# Nanobody substitutions against a DUF5640 domain-containing protein

Target sequence: MKKLLLSIAMLFSIAMYSHDLSDKLRGAWSSEKTSYYVVILHDENKGYELVNFSFAENQTLKETVVEEGKNYIKTKVYNPTNDFETFVTYTFINGELHCEFEGKSNHVTIYKKYWLMTN

Starting nanobody, numbered sequentially along the chain: QVQLQESGGGLVQAGGSLRLSCAASGSITSGDIMGWYRQAPGKQREFVAISFKGRTSYAGSVKGRFTISRDNAKNTVYLQMNSLEPEDTAVYYCNVLNERGEYWGQGTQVTVSA

The predicted pose of the binder on its target:
């Protein structure tokens, strides 16, 4: 009984937290440090959908969300042109999106929401 | 609020062409991110094409066959689909993303027969 009640409470908290985080993540993100843009979409029924692309490199990366936390999402990134696969963690910190590829913890790319940069 | 309405879907034989249109109820600008996505039955929705800052990007499976374009004066985005394959069969959705929100159309069915 206690384990079931704790599990139900945790699932409820995760659902509420995911909604709050998704409102902060949705949008377009850019950085002066990379040619890649991250567009984050979220549907209550379908979940997150990310499009990671570069006009300069004429490249689009497939991403699938594999983990969600209080202030982050983790994705699996697959590039079919070279069969490259890795994991990326996107952490929301103070209005910024901090992007870190697995194994490159010293190379965090900081994205800012596109519309906040167009002035 | 932006409302989106897709049109131009239908049944076409492999090798054929279709042009999808997406009419927006509000003004769109070059700063708005416009896109096409598709979902086949039993599959996750996938990215097809995006138009952003006067530039375009495509999923690898459609590159060279599909062309996204936009007419901001008419508040319309298009998807020209050439050399259609049965694997292109899906419901196609238009999407607009801007500082106010994320907007989707209801979708238009494209069916490509062998």
């Amino acid at each position: 009984m206690k384990k079931l009640l704790l599990s139900i409470a945790m699932l409820f908290s995760i659902a509420m937290y995911s909604h709050d985080l998704s409102d902060k993540l949705r949008g377009a993100w850019s950085s002066e440090k990379t040619s890649y843009y991250v567009v984050i979409l979220h549907d209550e029924n379908k979940g997150y959908e990310l499009v990671n692309f570069s006009f300069a490199e004429n490249q689009t990366l497939k991403e699938t969300v594999v983990e969600e936390g209080k202030n982050y999402i983790k994705t699996k990134v697959y590039n079919p042109t070279n069969d490259f696969e890795t994991f990326v963690t996107y952490t929301f910190i103070n209005g910024e999106l901090h992007c870190e590829f697995e194994g490159k913890s010293n190379h965090v790319t900081i994205y800012k929401k596109y519309w906040l940069m167009t002035n | 609020q932006v409302q989106l309405q897709e049109s131009g879907g239908g049944l076409v034989q492999a090798g054929g062409s279709l042009r999808l249109s997406c009419a927006a109820s509000g003004s769109i600008t070059s700063g708005d991110i416009m896109g096409w996505y598709r979902q086949a039955p039993g599959k996750q929705r996938e990215f097809v094409a995006i138009s952003f800052k006067g530039r375009t990007s495509y999923a690898g499976s459609v590159k060279g066959r599909f062309t996204i374009s936009r007419d901001n004066a008419k508040n319309t985005v298009y998807l020209q689909m050439n050399s259609l394959e049965p694997e292109d069969t899906a419901v196609y959705y238009c999407n607009v993303l801007n500082e106010r929100g994320e907007y989707w159309g209801q979708g238009t069915q494209v069916t490509v027969s062998a």

All structures and outcomes here are computed predictions, not experimental measurements.

## Design 1: Gly31Lys, Gly54Glu, Arg55Tyr

Binder Gly31 grazes target Tyr114 and Trp115, Gly54 has no steady partner, and Arg55 rests against target Phe55. Would this variant be preferred over the starting design?

Result: No, the start is predicted to bind better and remains the running best. The nanobody docks differently, with Lys31 against target Phe53 and Asn58, Tyr55 against target Leu41 and Val51, and Glu54 unengaged. Together, the substitutions may disfavor the original arrangement.

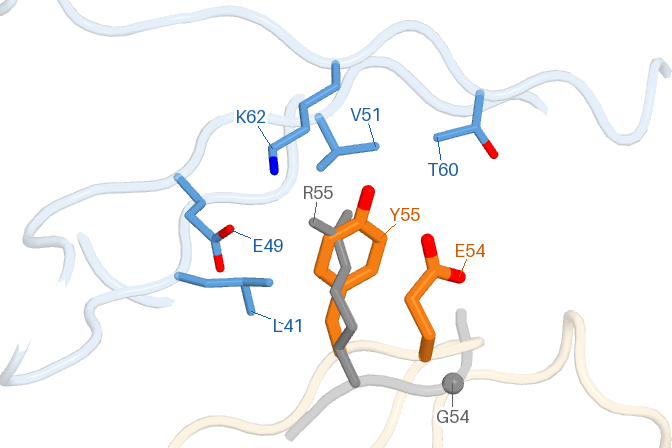
Arg55Tyr and Gly54Glu with target Leu41 and Val51, the old binder overlaid on the new pose (old side chains gray, new orange, target blue). These views use one predicted model apiece and draw its polar contacts as dashes; the text counts only contacts that most of the models share.

## Design 2: Arg55Ala, Leu97Val, Asn98Arg

Binder Arg55 meets target Phe55, Leu97 sits against target Gly27, Leu41 and Trp115, and Asn98 brushes that tryptophan. Will this variant bind worse?

Result: Yes, far worse in the prediction. It cannot be placed reliably, so its contacts are unknown. Alanine and valine may be too short to reach the old partners.

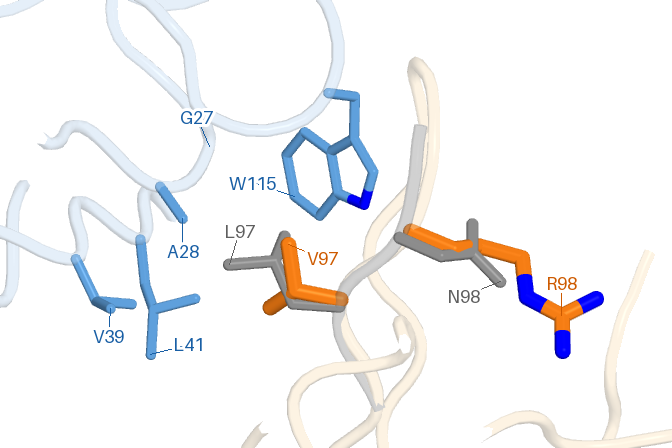
Leu97Val and Asn98Arg overlaid on the earlier pose, with target Leu41 and Trp115.

## Design 3: Gly31Ile, Phe52Leu

Binder Gly31 makes only glancing contact, while Phe52 lies among target Tyr37, Phe55 and Tyr114. What happens to binding?

Result: Predicted binding is impaired, and the pose is uncertain. Branched leucine may fit this aromatic cluster poorly.

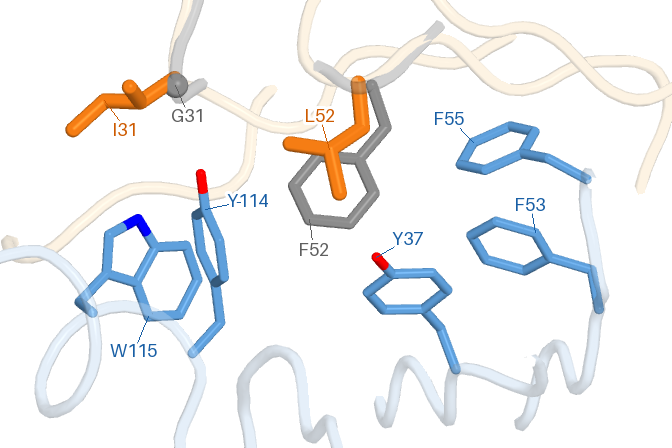
Phe52Leu and Gly31Ile overlaid on the earlier pose, with target Tyr37, Phe55 and Tyr114.

## Design 4: Lys53Val, Asn98Ile

Binder Lys53 lies against target Tyr114, and Asn98 grazes target Trp115. Does the variant gain or lose affinity?

Result: It loses a great deal of predicted affinity. No dependable pose emerges; valine may lack the reach of lysine's long chain.

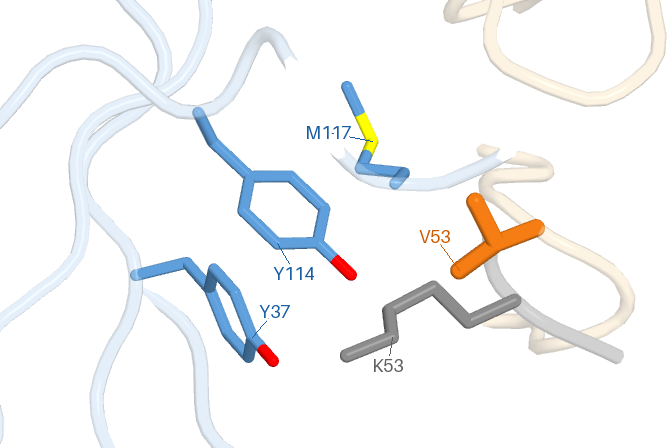
Lys53Val with target Tyr37, Tyr114 and Met117.

## Design 5: Lys53Leu, Thr56Ile, Glu99Pro

Binder Lys53 and Glu99 contact target Tyr114 and Trp115 respectively, while Thr56 brushes target Phe55. Would this variant be preferred?

Result: No, the running best is predicted to bind far better. The new contacts are unresolved. Proline restricts the backbone and could distort the binder's CDR3 loop.

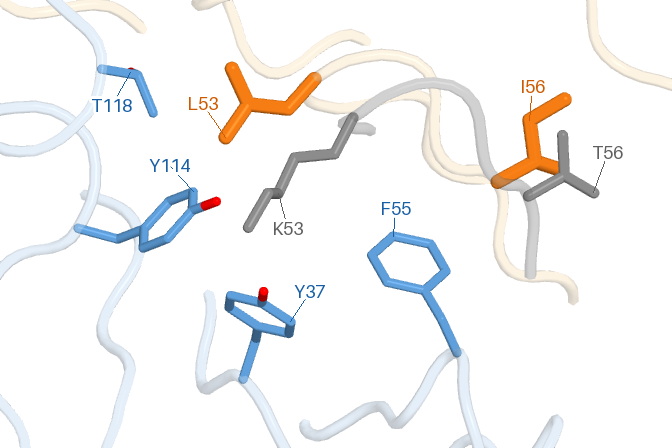
Lys53Leu and Thr56Ile with target Phe55 and Tyr114.

## Design 6: Ile33Arg, Asn95His

Binder Ile33 sits against target Ala28 and Trp115, and Asn95 just reaches target Leu41. Will binding be worse?

Result: Yes, modelled binding is worse, with no trustworthy placement. Charged arginine may be hard to accommodate on this nonpolar patch.

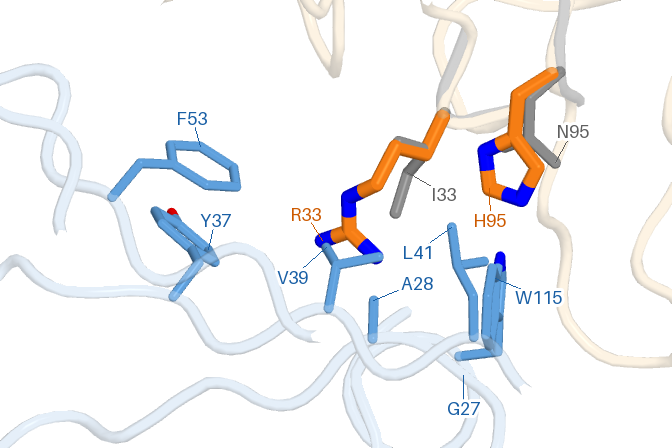
Ile33Arg and Asn95His overlaid on the earlier pose, with target Ala28, Leu41 and Trp115.

## Design 7: Lys53Asp, Asn95Tyr

Binder Lys53 leans on target Tyr114, and Asn95 skims target Leu41. What is the effect on binding?

Result: Computed binding weakens, and the docking is unclear. Short, charged aspartate probably offers the target's aromatic ring little surface.

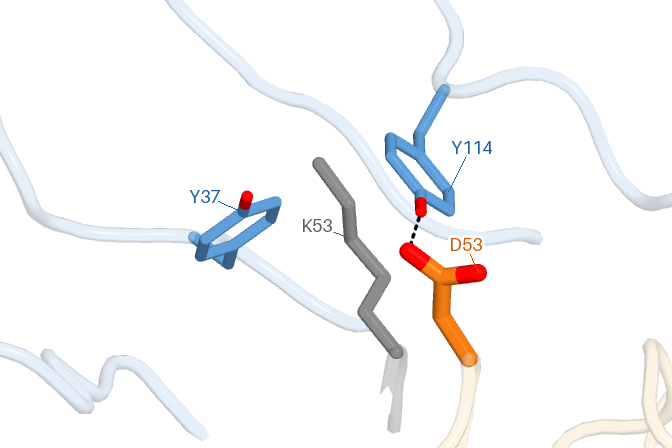
Lys53Asp with target Tyr37 and Tyr114.

## Design 8: Tyr58Asn, Asn98Tyr

Binder Tyr58 makes a backbone hydrogen bond to target Thr60, and Asn98 lightly meets target Trp115. Is affinity gained or lost?

Result: Predicted affinity falls sharply, leaving no reliable pose. Asparagine could make the same backbone bond, so the contacts do not explain the loss.

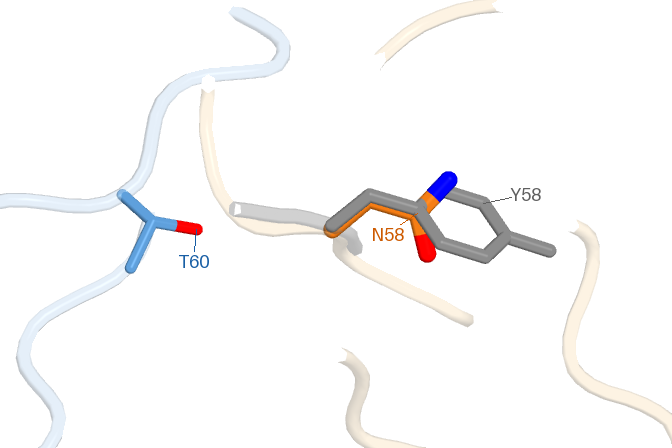
Tyr58Asn with target Thr60.

## Design 9: Arg55Val, Leu97Ile

Binder Arg55 contacts target Phe55, and Leu97 contacts target Gly27, Leu41 and Trp115. Would this variant beat the running best?

Result: No, it is expected to bind far worse, and its placement is uncertain. Both new side chains branch next to the backbone, so shape may matter beyond hydrophobicity.

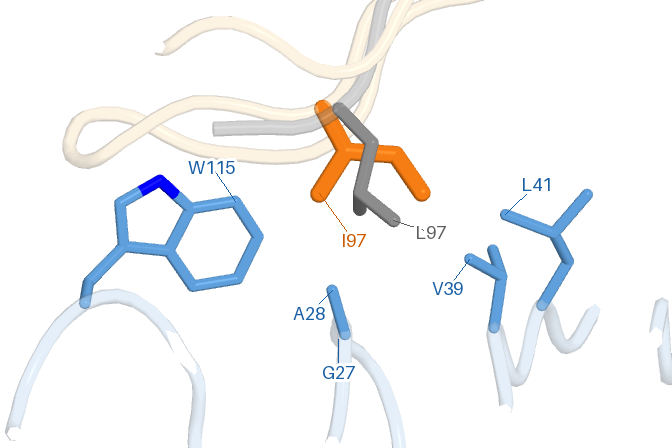
Leu97Ile overlaid on the earlier pose, with target Gly27, Leu41 and Trp115.

## Design 10: Ser57Gln, Asn95Val, Leu97Phe

Binder Ser57 touches target Phe53 and Phe55 and hydrogen-bonds to Thr60. Binder Asn95 grazes target Leu41, part of the patch Leu97 covers. Will this variant bind worse?

Result: Yes, predicted binding is far worse. The contacts cannot be assigned, but glutamine and phenylalanine may crowd sites suited to smaller residues.

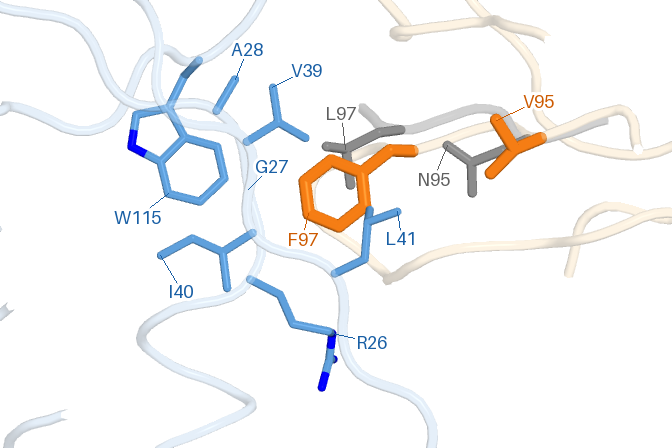
Leu97Phe and Asn95Val with target Gly27, Leu41 and Trp115.

## Design 11: Arg55Met, Ser57Asn

Binder Arg55 and Ser57 both meet target Phe55, and the serine bonds to target Thr60. How does binding respond?

Result: It is predicted to weaken. The pose is unresolved; losing the positive charge or the small hydroxyl side chain could be responsible.

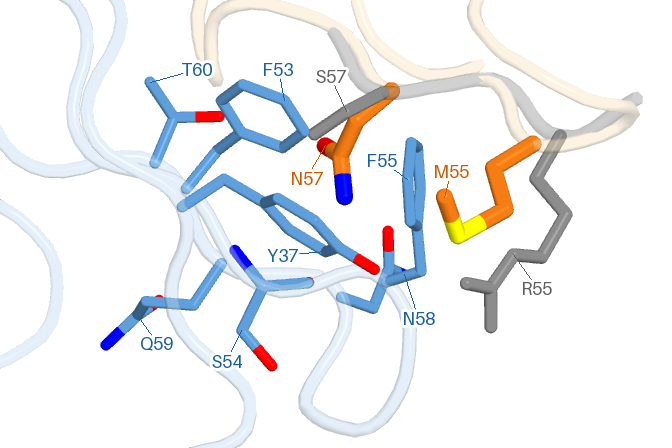
Ser57Asn and Arg55Met overlaid on the earlier pose, with target Phe53, Phe55 and Thr60.

## Design 12: Phe52Gly, Arg55Ser, Thr56Ser

Binder Phe52 contacts target Tyr37, Phe55 and Tyr114. Binder Arg55 and, faintly, Thr56 also meet that phenylalanine. Does affinity rise or fall?

Result: Computed affinity falls, with no clear docking. Glycine presumably leaves a gap in the aromatic cluster. The start is still the running best.

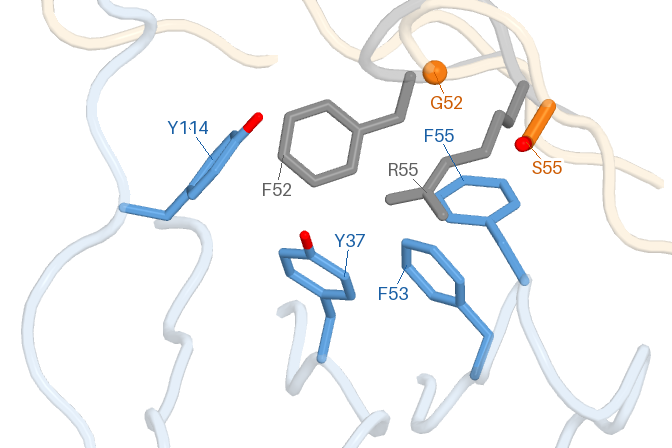
Phe52Gly and Arg55Ser with target Tyr37, Phe55 and Tyr114.

## Design 13: Gly31Met, Ile50Leu

Binder Gly31 skims target Tyr114 and Trp115, and Ile50 rests on target Phe53. Would this variant be preferred?

Result: Yes, it is predicted to bind better and becomes the running best. Met31 settles against target Tyr114, and Leu50 reaches both target Phe53 and Phe55. The added nonpolar contact probably helps, although binder Arg45 now lies near the like-charged target Lys46.

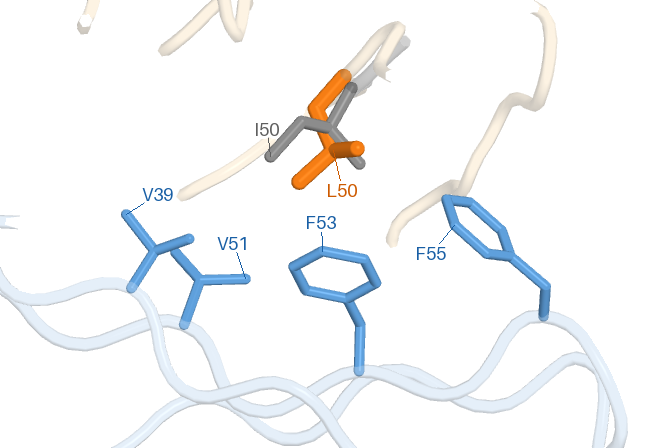
Ile50Leu with target Phe53 and Phe55.

## Design 14: Phe52Met, Lys53Met, Arg55Lys

Binder Phe52 touches target Tyr37, Phe55 and Tyr114; Lys53 shares target Tyr114, and Arg55 target Phe55. Will binding be worse?

Result: No, modelled binding is far better, and all three substitutions carry forward. Met52 adds target Phe53, Met53 adds target Tyr37 and Phe55, and Lys55 keeps arginine's contact and charge. Binder Ile33 also gains target Tyr114. Flexible, unbranched methionines may mold to these rings especially well.

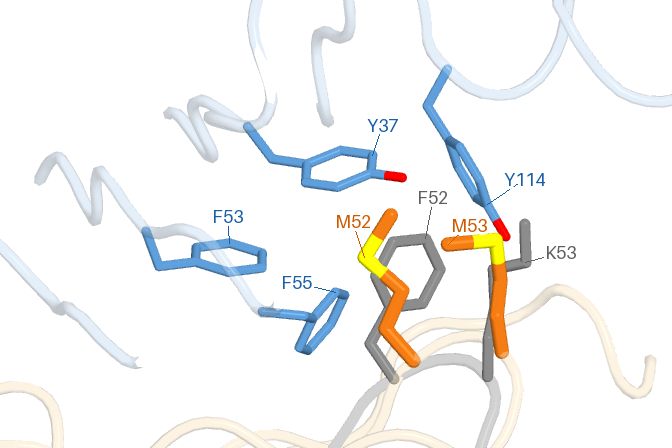
Phe52Met and Lys53Met with target Tyr37, Phe53, Phe55 and Tyr114.

## Design 15: Thr56Ala, Asn98Lys

Binder Thr56 and Asn98 only brush target Phe55 and Trp115, respectively. What happens to binding?

Result: Predicted binding improves, making this the running best. Both new residues remain marginal contacts, so the benefit may be indirect. Binder Met31 and Ile33 pick up contact with target Trp115, and Met31 forms a backbone hydrogen bond to it. Binder Leu97 loses contact with target Val39.

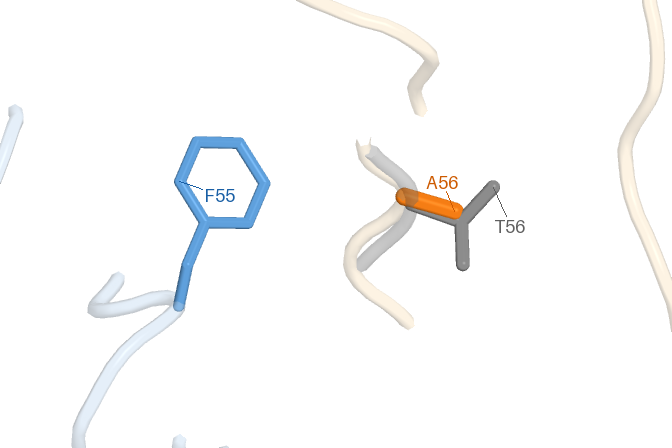
Thr56Ala with target Phe55.

## Design 16: Ser57Arg, Glu99Asp, Glu102Asp

Binder Ser57 hydrogen-bonds to target Thr60, and Glu99 touches target Trp115. Binder Glu102 meets target Leu41, forms a salt bridge with Arg26 and bonds to the His42 backbone. Is affinity gained or lost?

Result: Much predicted affinity is lost. Arg57 bonds to target Asn58 instead of Thr60, and binder Lys63 loses its hold on Asn58. Both aspartates keep their packing, and Asp102 its salt bridge, but the bond to target His42 disappears. The lost hydrogen bonds may outweigh the gains, which include a salt bridge from binder Arg45 to target Asp43.

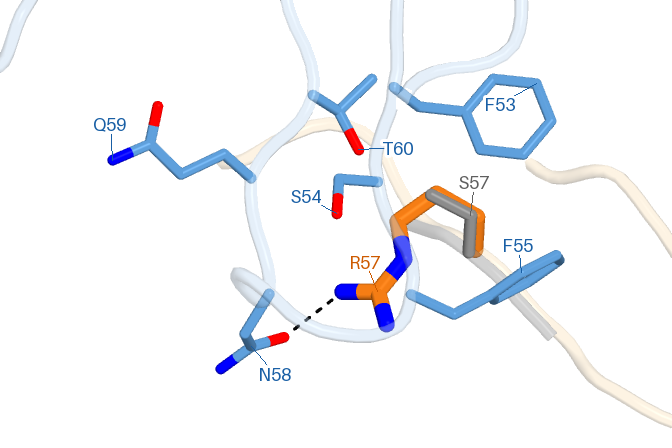
Ser57Arg with target Phe53, Phe55, Asn58 and Thr60.

## Design 17: Met52Phe, Ala56Thr

Binder Met52 contacts target Tyr37, Phe53, Phe55 and Tyr114, while Ala56 grazes target Phe55. Would restoring both starting residues be preferred?

Result: No, the running best is predicted to bind far better. Phe52 keeps the same partners and Thr56 stays marginal, but binder Met53 loses target Phe55. The rigid ring may hinder its neighbor, though threonine could also contribute.

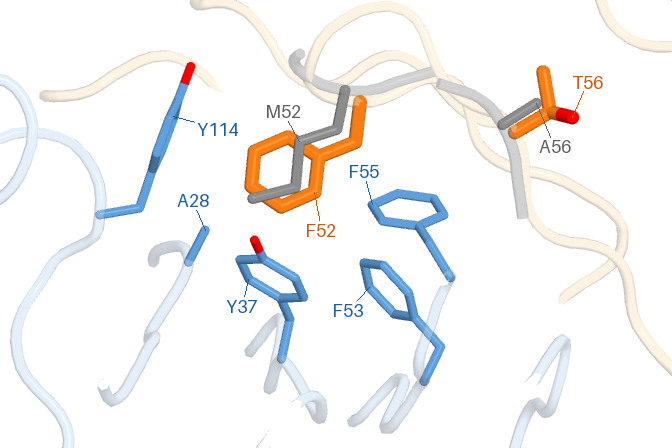
Met52Phe and Ala56Thr with target Tyr37, Phe53, Phe55 and Tyr114.

## The overall best

Design 15 is predicted to bind far better than the start, with a confidently modelled interface. It carries Gly31Met, Ile50Leu, Phe52Met, Lys53Met, Arg55Lys, Thr56Ala and Asn98Lys.

Final sequence: QVQLQESGGGLVQAGGSLRLSCAASGSITSMDIMGWYRQAPGKQREFVALSMMGKASYAGSVKGRFTISRDNAKNTVYLQMNSLEPEDTAVYYCNVLKERGEYWGQGTQVTVSA

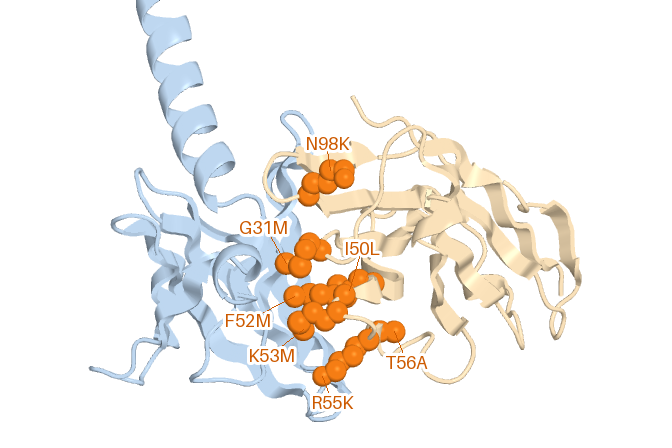
The final complex, target pale blue and binder pale orange, with side chains that differ from the start as orange spheres.

## What this target wants

Every design combines substitutions, so preferences at single positions are inferences.

The predictions favor flexible nonpolar side chains against the target's aromatic residues. Binder Met52 and Met53 together cover target Tyr37, Phe53, Phe55 and Tyr114, with binder Leu50 alongside. Binder Met31 and Ile33 cover target Tyr114 and Trp115, and binder Leu97 spans target Gly27, Leu41 and Trp115.

Around this core, they favor a long positive residue at binder position 55, small Ser57 bonding to target Thr60, and Glu102 reaching target Arg26 and His42. The unchanged binder framework adds contacts through Tyr37, Arg45, Phe47, Lys63 and Trp104.

The predictions argue against replacing binder Leu97 or Asn95, enlarging Ser57, removing the charge at 55, or placing short or branched side chains at 52 and 53.